Researcher: The target is a KTSC domain-containing protein from Rhizobium rhizogenes, possibly just one domain of it: MEYYSLRSSLVRNILYDENAGNLDLFFVNGEIRCFSDVPKDVIRKLTQSKSPGRYYMRAIRDKYPRR

The starting binder is an antibody Fv: VH: QVQLVESGGGLVQPGGSLRLSCAASGFTFSSYAMSWVRQAPGKGLEWVSAISGSGGSTYYADSVKGRFTISRDNSKNTLYLQMNSLRAEDTAVYYCARIIVLLGRFAFMDVWGQGTLVTVSS VL: QSALTQPASVSGSPGQSITISCTGTSSDFGNPFNVSWYQQHPGKAPKLMIYGVSIRPSGVSNRFSGSKSGNTASLTISGLQAGDEADYYCSSYDSSASRFVFGTGTKVEIK

Here is the predicted structure of the unmutated complex.
């Protein structure tokens, strides 16, 4: 399980498991959103983004299955 | 592959000292808080101590406060527990565990070592 | 620090559902995401089964589900199998004190 603490006004933490592409996002407001089938390259782009919250909204929120 | 391996357990007399080590591999050690958890023979899990990823903050159960010291060396990927003034009730298998902290407010232990046995007996 | 209260044992038949309770104080459970569950087979290290009250890590069967109501968290195992015989511990994290507390443990037996 990969763990990241982000510098973002929207998303504080993420957990990622490469085996099933499971991405769990922990939002500053206390919400949790869980996705499946997320490629590792997306995690790399998310964690390296200057604006992780914006990247999430544009590239993740509406693209991958919720679980 | 994420792995934690404890060492340093053994037999020690009451009042004695022992230092446990936990070697970490397969992850960025300094990014994770770490914990020691113990289990007396035939008993349940008891949290012992935790340390922040940087080592700047340390926390202890009341039962060990003042006797045990948690520390880490991030250049060696190693967690330590210095145990002083040991008592018979400290007899247990000692596990190290990796902590995930979420939203700065809650936490859990996602990876555990296999444990090292400490026996405190005359 | 008082341990969270769990029943000493719970038993069920193969294929049935069982529920393990974990009861604490309001300070133990005041945060909605501070509960985790661990499985431990004899002679083995604990394994994380549930975090954040109800979230399964990858590799944990969907037969395991978690919930919380008031000061009681619950772990439910559906479709009970021989491999589920183990000890189960709940845990909470008190962020104000930066300390963990474990439950007393529950042995699951299959009859």
């Amino acid at each position: 399980m990969e763990y990241y603490s982000l510098r973002s006004s929207l998303v504080r933490n993420i957990l990622y498991d490469e085996n099933a592409g499971n991405l769990d996002l922990f939002f500053v407001n206390g919400e949790i959103r869980c996705f499946s089938d997320v490629p590792k390259d997306v995690i790399r782009k998310l964690t390296q983004s200057k604006s992780p919250g914006r990247y999430y909204m544009r590239a993740i929120r509406d693209k991958y299955p919720r679980r | 592959q994420v792995q934690l391996v404890e060492s340093g357990g053994g037999l020690v007399q009451p009042g004695g000292s022992l230092r446990l080590s936990c070697a970490a591999s397969g992850f960025t050690f300094s990014s994770y808080a770490m914990s020691w958890v113990r289990q007396a023979p035939g008993k349940g899990l008891e949290w012992v101590s935790a340390i922040s990823g940087s080592g700047g903050s340390t926390y202890y159960a009341d039962s060990v406060k003042g006797r045990f010291t948690i520390s880490r060396d991030n250049s060696k990927n190693t967690l330590y527990l210095q145990m002083n003034s040991l008592r018979a009730e400290d007899t247990a298998v000692y596990y190290c565990a990796r902590i995930i902290v979420l939203l700065g407010r809650f936490a859990f232990m996602d990876v555990w070592g296999q444990g090292t046995l400490v026996t405190v007996s005359s | 620090q008082s341990a969270l209260t769990q029943p000493a044992s719970v038993s069920g038949s193969p294929g049935q559902s069982i529920t393990i309770s974990c009861t604490g104080t309001s300070s133990d459970f005041g945060n909605p995401f501070n509960v985790s569950w661990y499985q431990q087979h004899p002679g083995k290290a604990p394994k994380l089964m549930i975090y954040g009250v109800s979230i399964r890590p990858s590799g944990v069967s969907n037969r395991f589900s978690g919930s919380k109501s008031g000061n009681t968290a619950s772990l439910t195992i559906s479709g009970l199998q021989a491999g589920d015989e183990a000890d189960y511990y709940c845990s909470s994290y008190d962020s104000s004190a930066s300390r963990f507390v474990f439950g007393t443990g529950t042995k699951v037996e299959i009859k």

Where does it sit?

Modeller: All structures and binding effects here are computed, and none is measured. H: and L: mark the antibody's heavy and light chains, each numbered sequentially; unprefixed residues are the target's.

The site is mostly strands. CDR-H3 lies against Tyr3, Arg12, Asn13, Leu15 and Phe26, while the light chain reaches Leu15, Asp17, Asn22, Asp24 and Ile32. Each step starts from the baseline, the best design so far.

Researcher: Do H:Tyr32 to Arg and H:Val101 to Glu make the binder stick better?

Modeller: No, predicted binding stays roughly where it was, so the baseline stands. In CDR-H1, the tyrosine packs on Tyr3 and hydrogen-bonds to its backbone; arginine instead bonds to the Met1 backbone and forms a salt bridge with Glu2. H:Glu101 loses valine's backbone bond to Tyr3. Gains and losses may cancel.

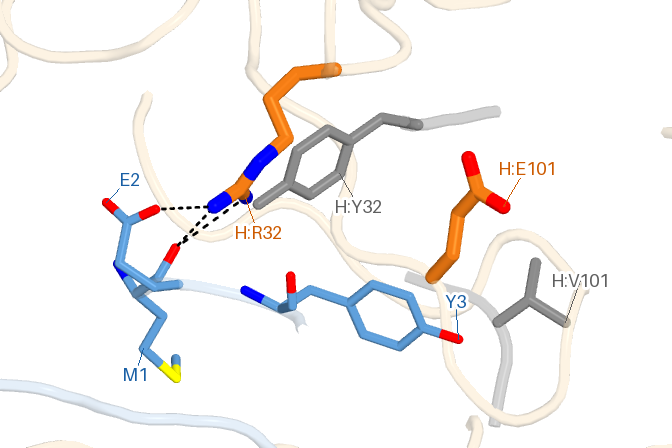
H:Tyr32 to Arg and H:Val101 to Glu near Met1, Glu2 and Tyr3, with old side chains gray, new ones orange and target residues blue. Dashes in these pictures mark polar contacts in a single prediction; the discussion ignores those that don't recur across predictions.

Researcher: What's the verdict on H:Leu102 to Met with L:Phe33 to Tyr?

Modeller: Neutral in the prediction, and neither is kept. Methionine retains leucine's packing on Tyr3, Asn13, Leu15 and Phe26 and adds Ile14. In CDR-L1, tyrosine rests on Ile32 as phenylalanine does. Both changes are conservative, which may explain the tie.

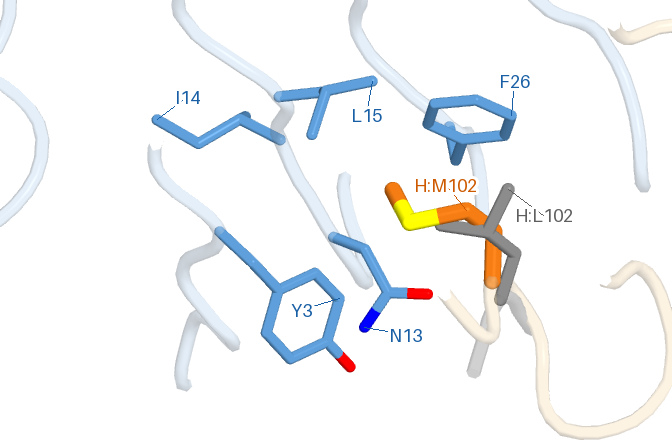
H:Leu102 to Met beside Tyr3, Asn13, Ile14, Leu15 and Phe26.

Researcher: Does H:Ile100 to Val with H:Gly104 to Ser help or hurt?

Modeller: It hurts predicted binding. In the baseline, the isoleucine packs on Tyr3 and Leu15, and the glycine grazes Arg12. Replacing glycine could restrict the CDR-H3 backbone, but the variant has no reliable placement to check this against.

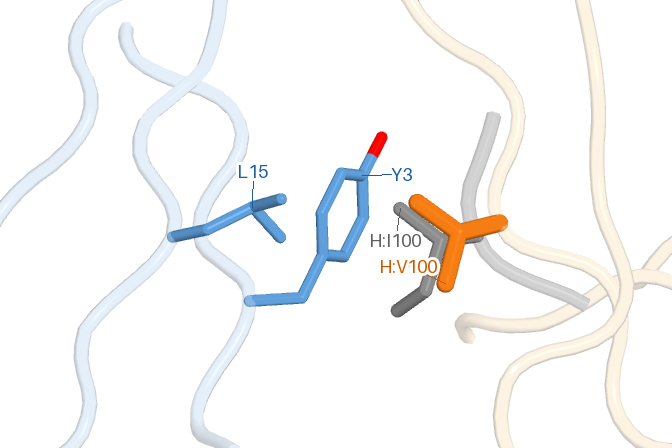
H:Ile100 to Val beside Tyr3 and Leu15.

Researcher: Would L:Tyr51 to Glu with L:Ser58 to Thr bind weaker than the baseline, or stronger?

Modeller: Far weaker by prediction, with no dependable pose. The framework tyrosine packs on Leu15 and hydrogen-bonds to Asp24; the CDR-L2 serine touches Asp17 and bonds to Asn22. Glutamate would remove the ring and bring negative charge near Asp24, a plausible cause, though threonine may contribute.

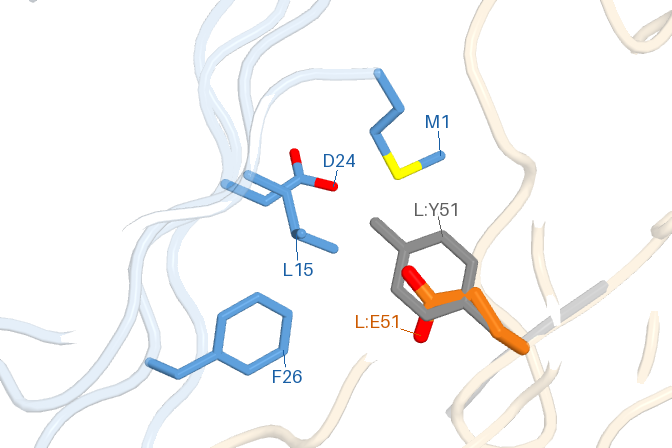
L:Tyr51 to Glu, laid onto the baseline pose, with Met1, Leu15, Asp24 and Phe26.

Researcher: Would H:Leu103 to Trp with L:Ser54 to Arg compromise the hold?

Modeller: Unlikely; the predicted hold tightens, and this becomes the baseline. Tryptophan keeps leucine's packing on Arg12 and Phe26 and its backbone bond to Asn13. It also covers Gly30 and Ile32 and hydrogen-bonds to the Phe27 backbone, as a broad ring with an NH can. Neither residue at L:54 makes steady contact, so tryptophan is the likelier contributor, though not isolated.

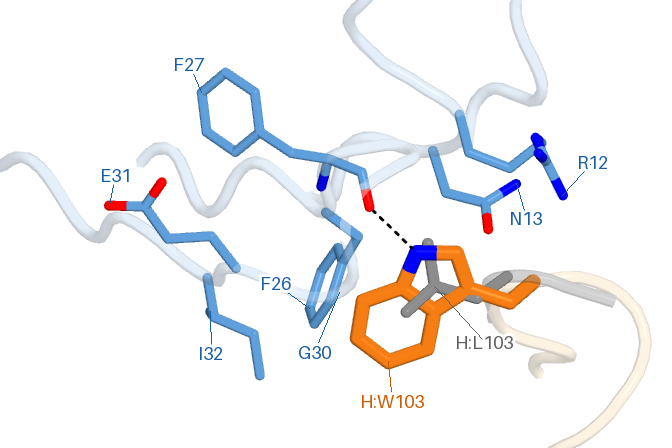
H:Leu103 to Trp with Arg12, Asn13, Phe26, Phe27, Gly30 and Ile32.

Researcher: Estimate whether H:Leu102 to Ser with H:Trp103 to Phe improves, impairs or maintains binding.

Modeller: It impairs predicted binding. Serine stays against Phe26 and turns packing on Asn13 into a hydrogen bond. Phenylalanine keeps Arg12 and Phe26 but loses Gly30, Ile32 and the bonds to Asn13 and Phe27. The smaller pair probably covers this surface less well.

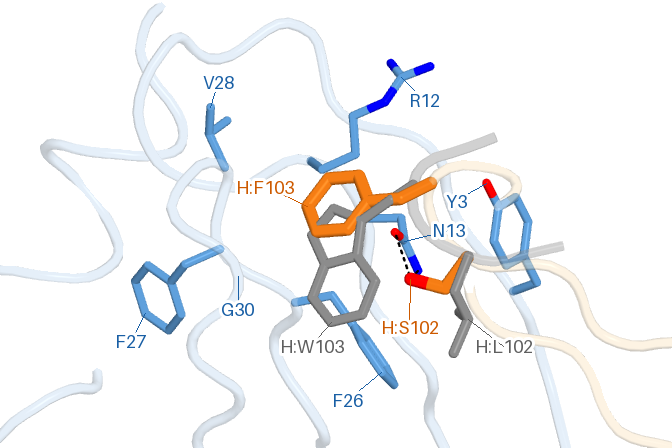
H:Leu102 to Ser and H:Trp103 to Phe near Arg12, Asn13, Phe26, Phe27 and Gly30.

Researcher: Do H:Arg98 to Asn and L:Ser58 to Ala improve the grip?

Modeller: No, modelled binding gets worse. The shorter asparagine in CDR-H3 loses arginine's bond to the Met1 backbone. Alanine still touches Asp17 but has no hydroxyl for Asn22. Either loss could matter.

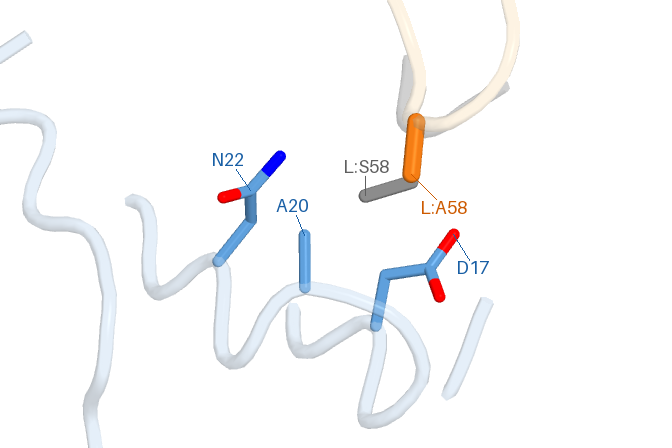
L:Ser58 to Ala beside Asp17, Ala20 and Asn22.

Researcher: What's the verdict on L:Phe33 to Leu with L:Ser58 to Asp?

Modeller: Unfavourable, with weaker predicted binding. Leucine preserves the packing on Ile32. Aspartate gives up the Asn22 bond and sits close to Asp17, so repulsion between like charges is the likelier problem.

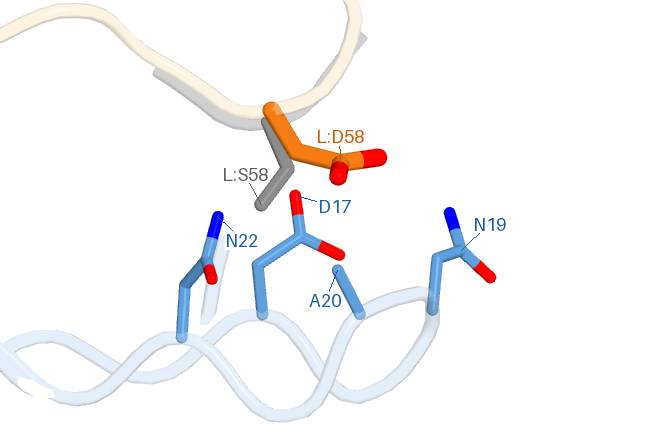
L:Ser58 to Asp beside Asp17, Asn19, Ala20 and Asn22.

Researcher: Does H:Ile100 to Val with H:Leu102 to Tyr help or hurt?

Modeller: It hurts badly in the prediction, and the pose becomes uncertain. The baseline isoleucine meets Tyr3 and Leu15, and the leucine meets Asn13 and Phe26. A rigid ring may not fit leucine's space, but that is only an inference.

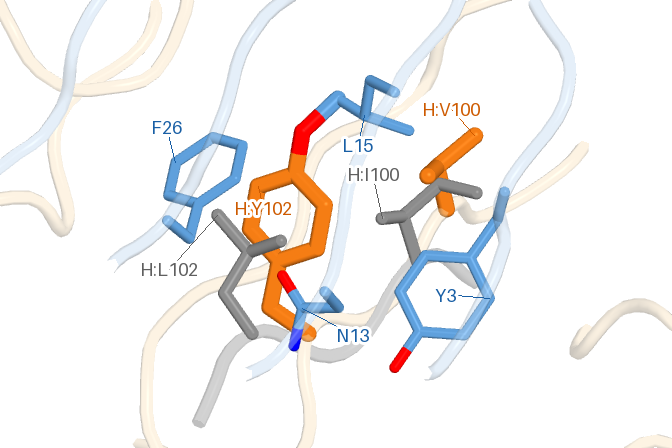
H:Ile100 to Val and H:Leu102 to Tyr with Tyr3, Asn13, Leu15 and Phe26.

Researcher: Would H:Ile100 to Val with H:Val101 to Glu bind weaker or stronger?

Modeller: Stronger by prediction, and both join the baseline. H:Val100 keeps Leu15 but leaves Tyr3, and H:Glu101 loses the backbone bond to Tyr3. Meanwhile H:Leu102 shifts from Asn13 to Leu15, H:Phe108 packs on Met1, and H:Tyr32 bonds to the Met1 backbone. This rearrangement may explain the gain. Both mutations appeared in discarded variants, so their context seems to matter.

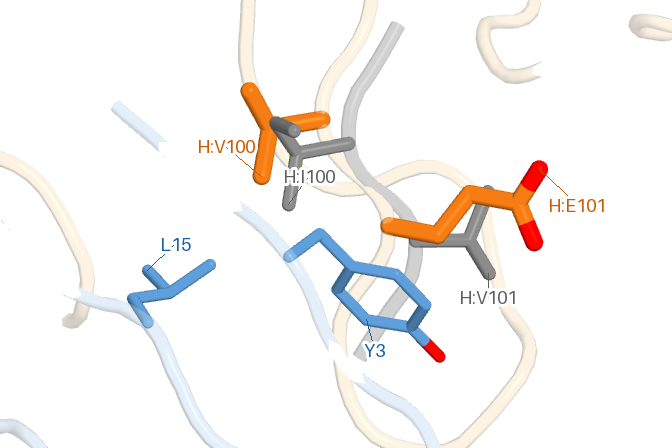
H:Ile100 to Val and H:Val101 to Glu near Tyr3 and Leu15.

Researcher: Would H:Leu102 to Phe with L:Tyr51 to Ile compromise the hold?

Modeller: Yes, the prediction is far worse, with no trustworthy pose. The baseline leucine packs on Leu15 and Phe26; the tyrosine packs on Met1 and Leu15 and bonds to Asp24. Isoleucine cannot make that bond, and phenylalanine may crowd H:102. Their effects cannot be separated.

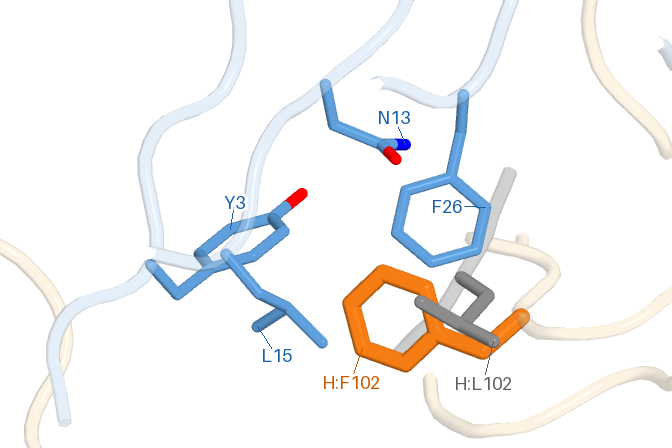
H:Leu102 to Phe beside Tyr3, Asn13, Leu15 and Phe26.

Researcher: What's your estimate for H:Trp103 to Phe with L:Arg54 to Asp?

Modeller: It impairs computed binding. Phenylalanine here keeps tryptophan's packing partners and the Asn13 bond, but lacks the ring NH for Phe27. That suggests the Phe27 bond matters, although L:54 also reverses charge and loses a faint touch on Ile32.

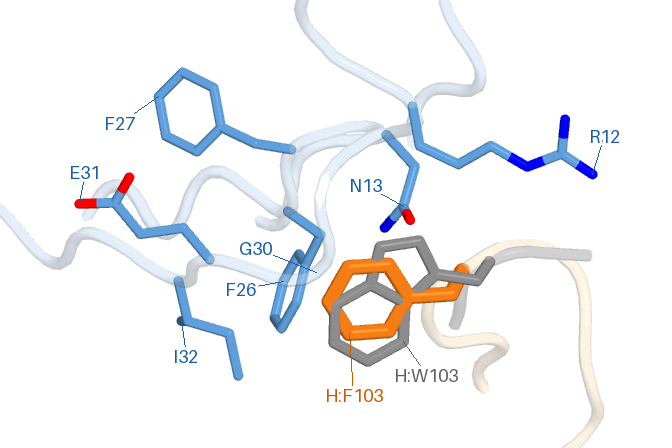
H:Trp103 to Phe with Arg12, Asn13, Phe26, Phe27, Gly30 and Ile32.

Researcher: Do H:Trp103 to Gln and L:Ser98 to Lys make it stick better?

Modeller: No, predicted binding is much worse. Glutamine retains Arg12 and the Asn13 bond but loses Phe26, Gly30, Ile32 and the Phe27 bond. L:98, in CDR-L3, has no steady contact either way, so the missing ring is the probable cause.

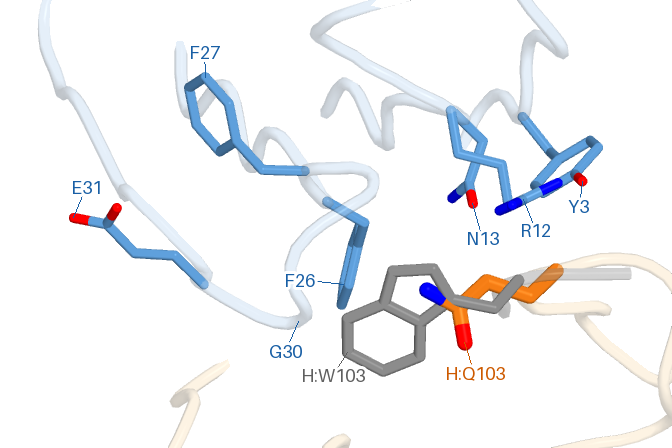
H:Trp103 to Gln with Arg12, Asn13, Phe26, Phe27 and Gly30.

Researcher: What's the verdict on L:Phe33 to Leu with L:Tyr51 to Trp?

Modeller: Very unfavourable in the prediction, and the binder cannot be placed reliably. The baseline phenylalanine only brushes Gly30 and Ile32, whereas the tyrosine engages Met1, Leu15 and Asp24. Tryptophan is bulkier and lacks the hydroxyl, so I suspect it more.

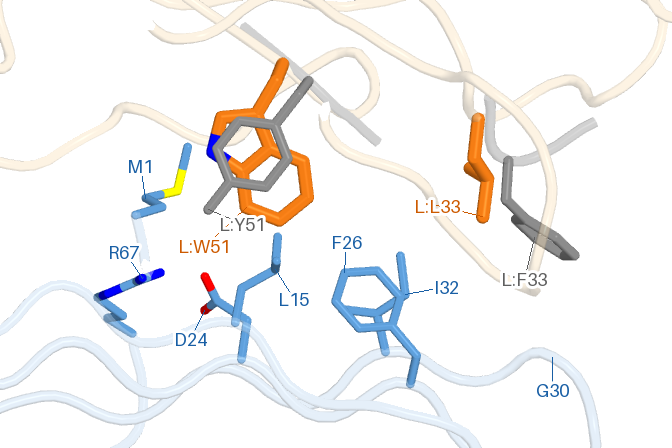
L:Phe33 to Leu and L:Tyr51 to Trp with Met1, Leu15, Asp24, Gly30 and Ile32.

Researcher: Does H:Tyr32 to Arg with L:Phe29 to Val help or hurt?

Modeller: It helps predicted binding, and both enter the baseline. Arginine bonds to the Met1 backbone just as tyrosine does. L:29, in CDR-L1, has no steady contact before or after, and H:Phe108 leaves Leu15. The contacts don't explain this gain.

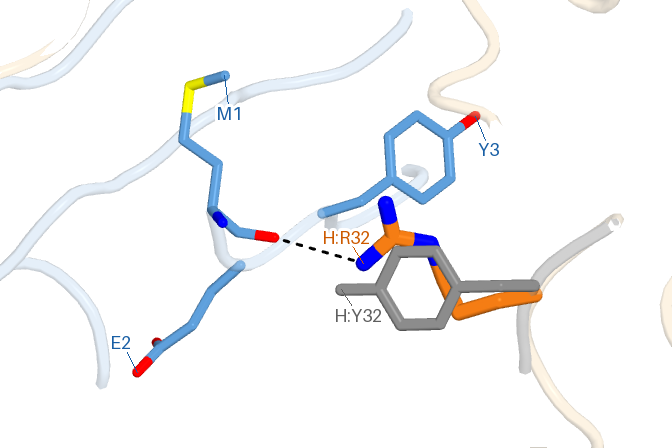
H:Tyr32 to Arg beside Met1, Glu2 and Tyr3.

Researcher: Would H:Leu102 to Ile with L:Arg56 to Val bind weaker or stronger?

Modeller: Weaker, the prediction says. Isoleucine keeps Phe26 but loses Leu15, and neighbouring H:Trp103 loses Ile32 and its Phe27 bond. Branching close to the backbone may disturb the loop. In CDR-L2, L:Val56 also loses the backbone bond to Arg67, which could contribute.

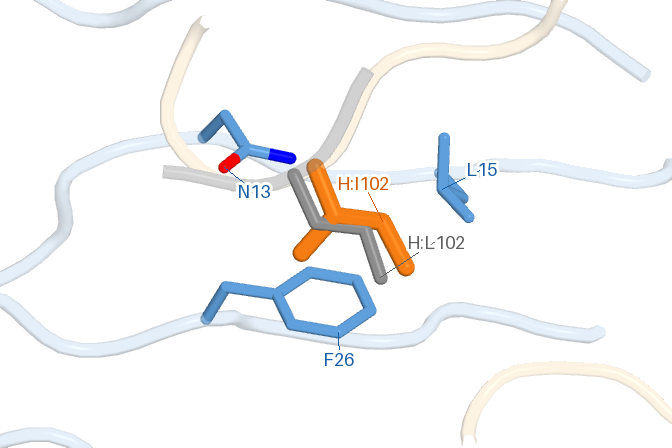
H:Leu102 to Ile beside Asn13, Leu15 and Phe26.

Researcher: Would H:Arg98 to Tyr with L:Ser58 to Leu compromise the hold?

Modeller: Yes, the predicted hold is far weaker. Tyrosine bonds to the Met1 backbone, which arginine now only skims, but H:Arg32 and H:Asp110 lose their bonds there as H:Arg32 moves to Tyr3. Leucine replaces serine's hydrogen bond to Asp17 with packing on Asp17 and Asn19, probably a poor match for that polar patch.

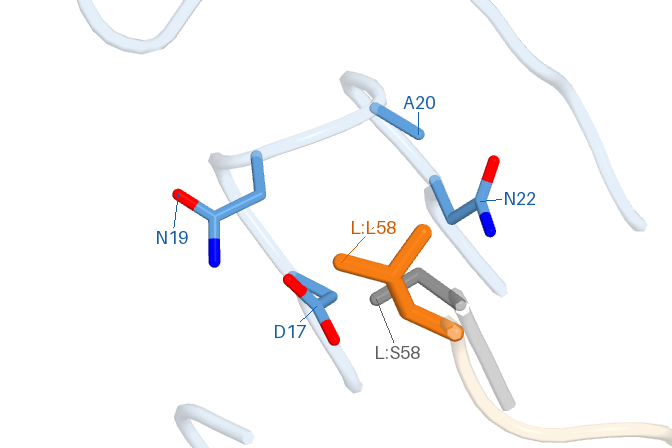
L:Ser58 to Leu beside Asp17, Asn19, Ala20 and Asn22.

Researcher: Which design comes out best, and what does this target want?

Modeller: The best design is: VH: QVQLVESGGGLVQPGGSLRLSCAASGFTFSSRAMSWVRQAPGKGLEWVSAISGSGGSTYYADSVKGRFTISRDNSKNTLYLQMNSLRAEDTAVYYCARIVELWGRFAFMDVWGQGTLVTVSS VL: QSALTQPASVSGSPGQSITISCTGTSSDVGNPFNVSWYQQHPGKAPKLMIYGVRIRPSGVSNRFSGSKSGNTASLTISGLQAGDEADYYCSSYDSSASRFVFGTGTKVEIK

It carries H:Tyr32 to Arg, H:Ile100 to Val, H:Val101 to Glu, H:Leu103 to Trp, L:Phe29 to Val and L:Ser54 to Arg. Its predicted binding is far better than the start's, with moderate confidence in the interface.

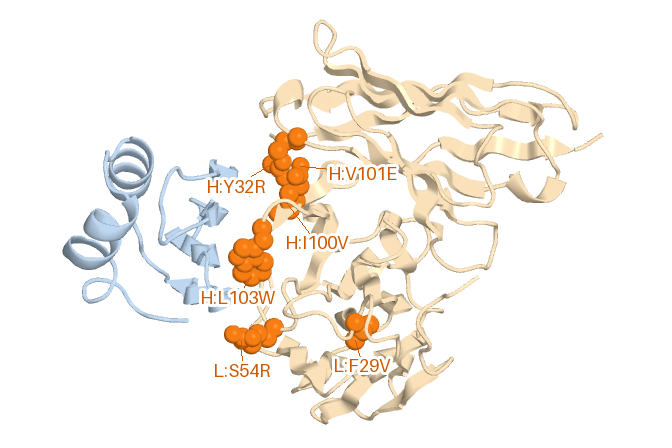
The final complex, with the target pale blue, the binder pale orange and side chains that differ from the start as orange spheres.

Modeller: The predictions favour hydrophobic cover over Leu15, Phe26 and Ile32, edged with hydrogen bonds. At H:103 they favour tryptophan, which spans Arg12 to Ile32 and bonds to the Phe27 backbone. Leucine suits H:102, with methionine apparently tolerated, and valine at H:100 covers Leu15 when accompanied by H:Glu101. Tyrosine at L:51 serves both Leu15 and Asp24, and serine at L:58 offers a small hydrogen-bond donor beside Asp17. H:Arg32 and H:Asp110 hold the Met1 backbone.

The mutations come in pairs, so individual effects remain inferences. Still, the predictions argue against shrinking H:103, placing rings at H:102, replacing L:Tyr51 or H:Arg98, and putting acidic or greasy side chains at L:58.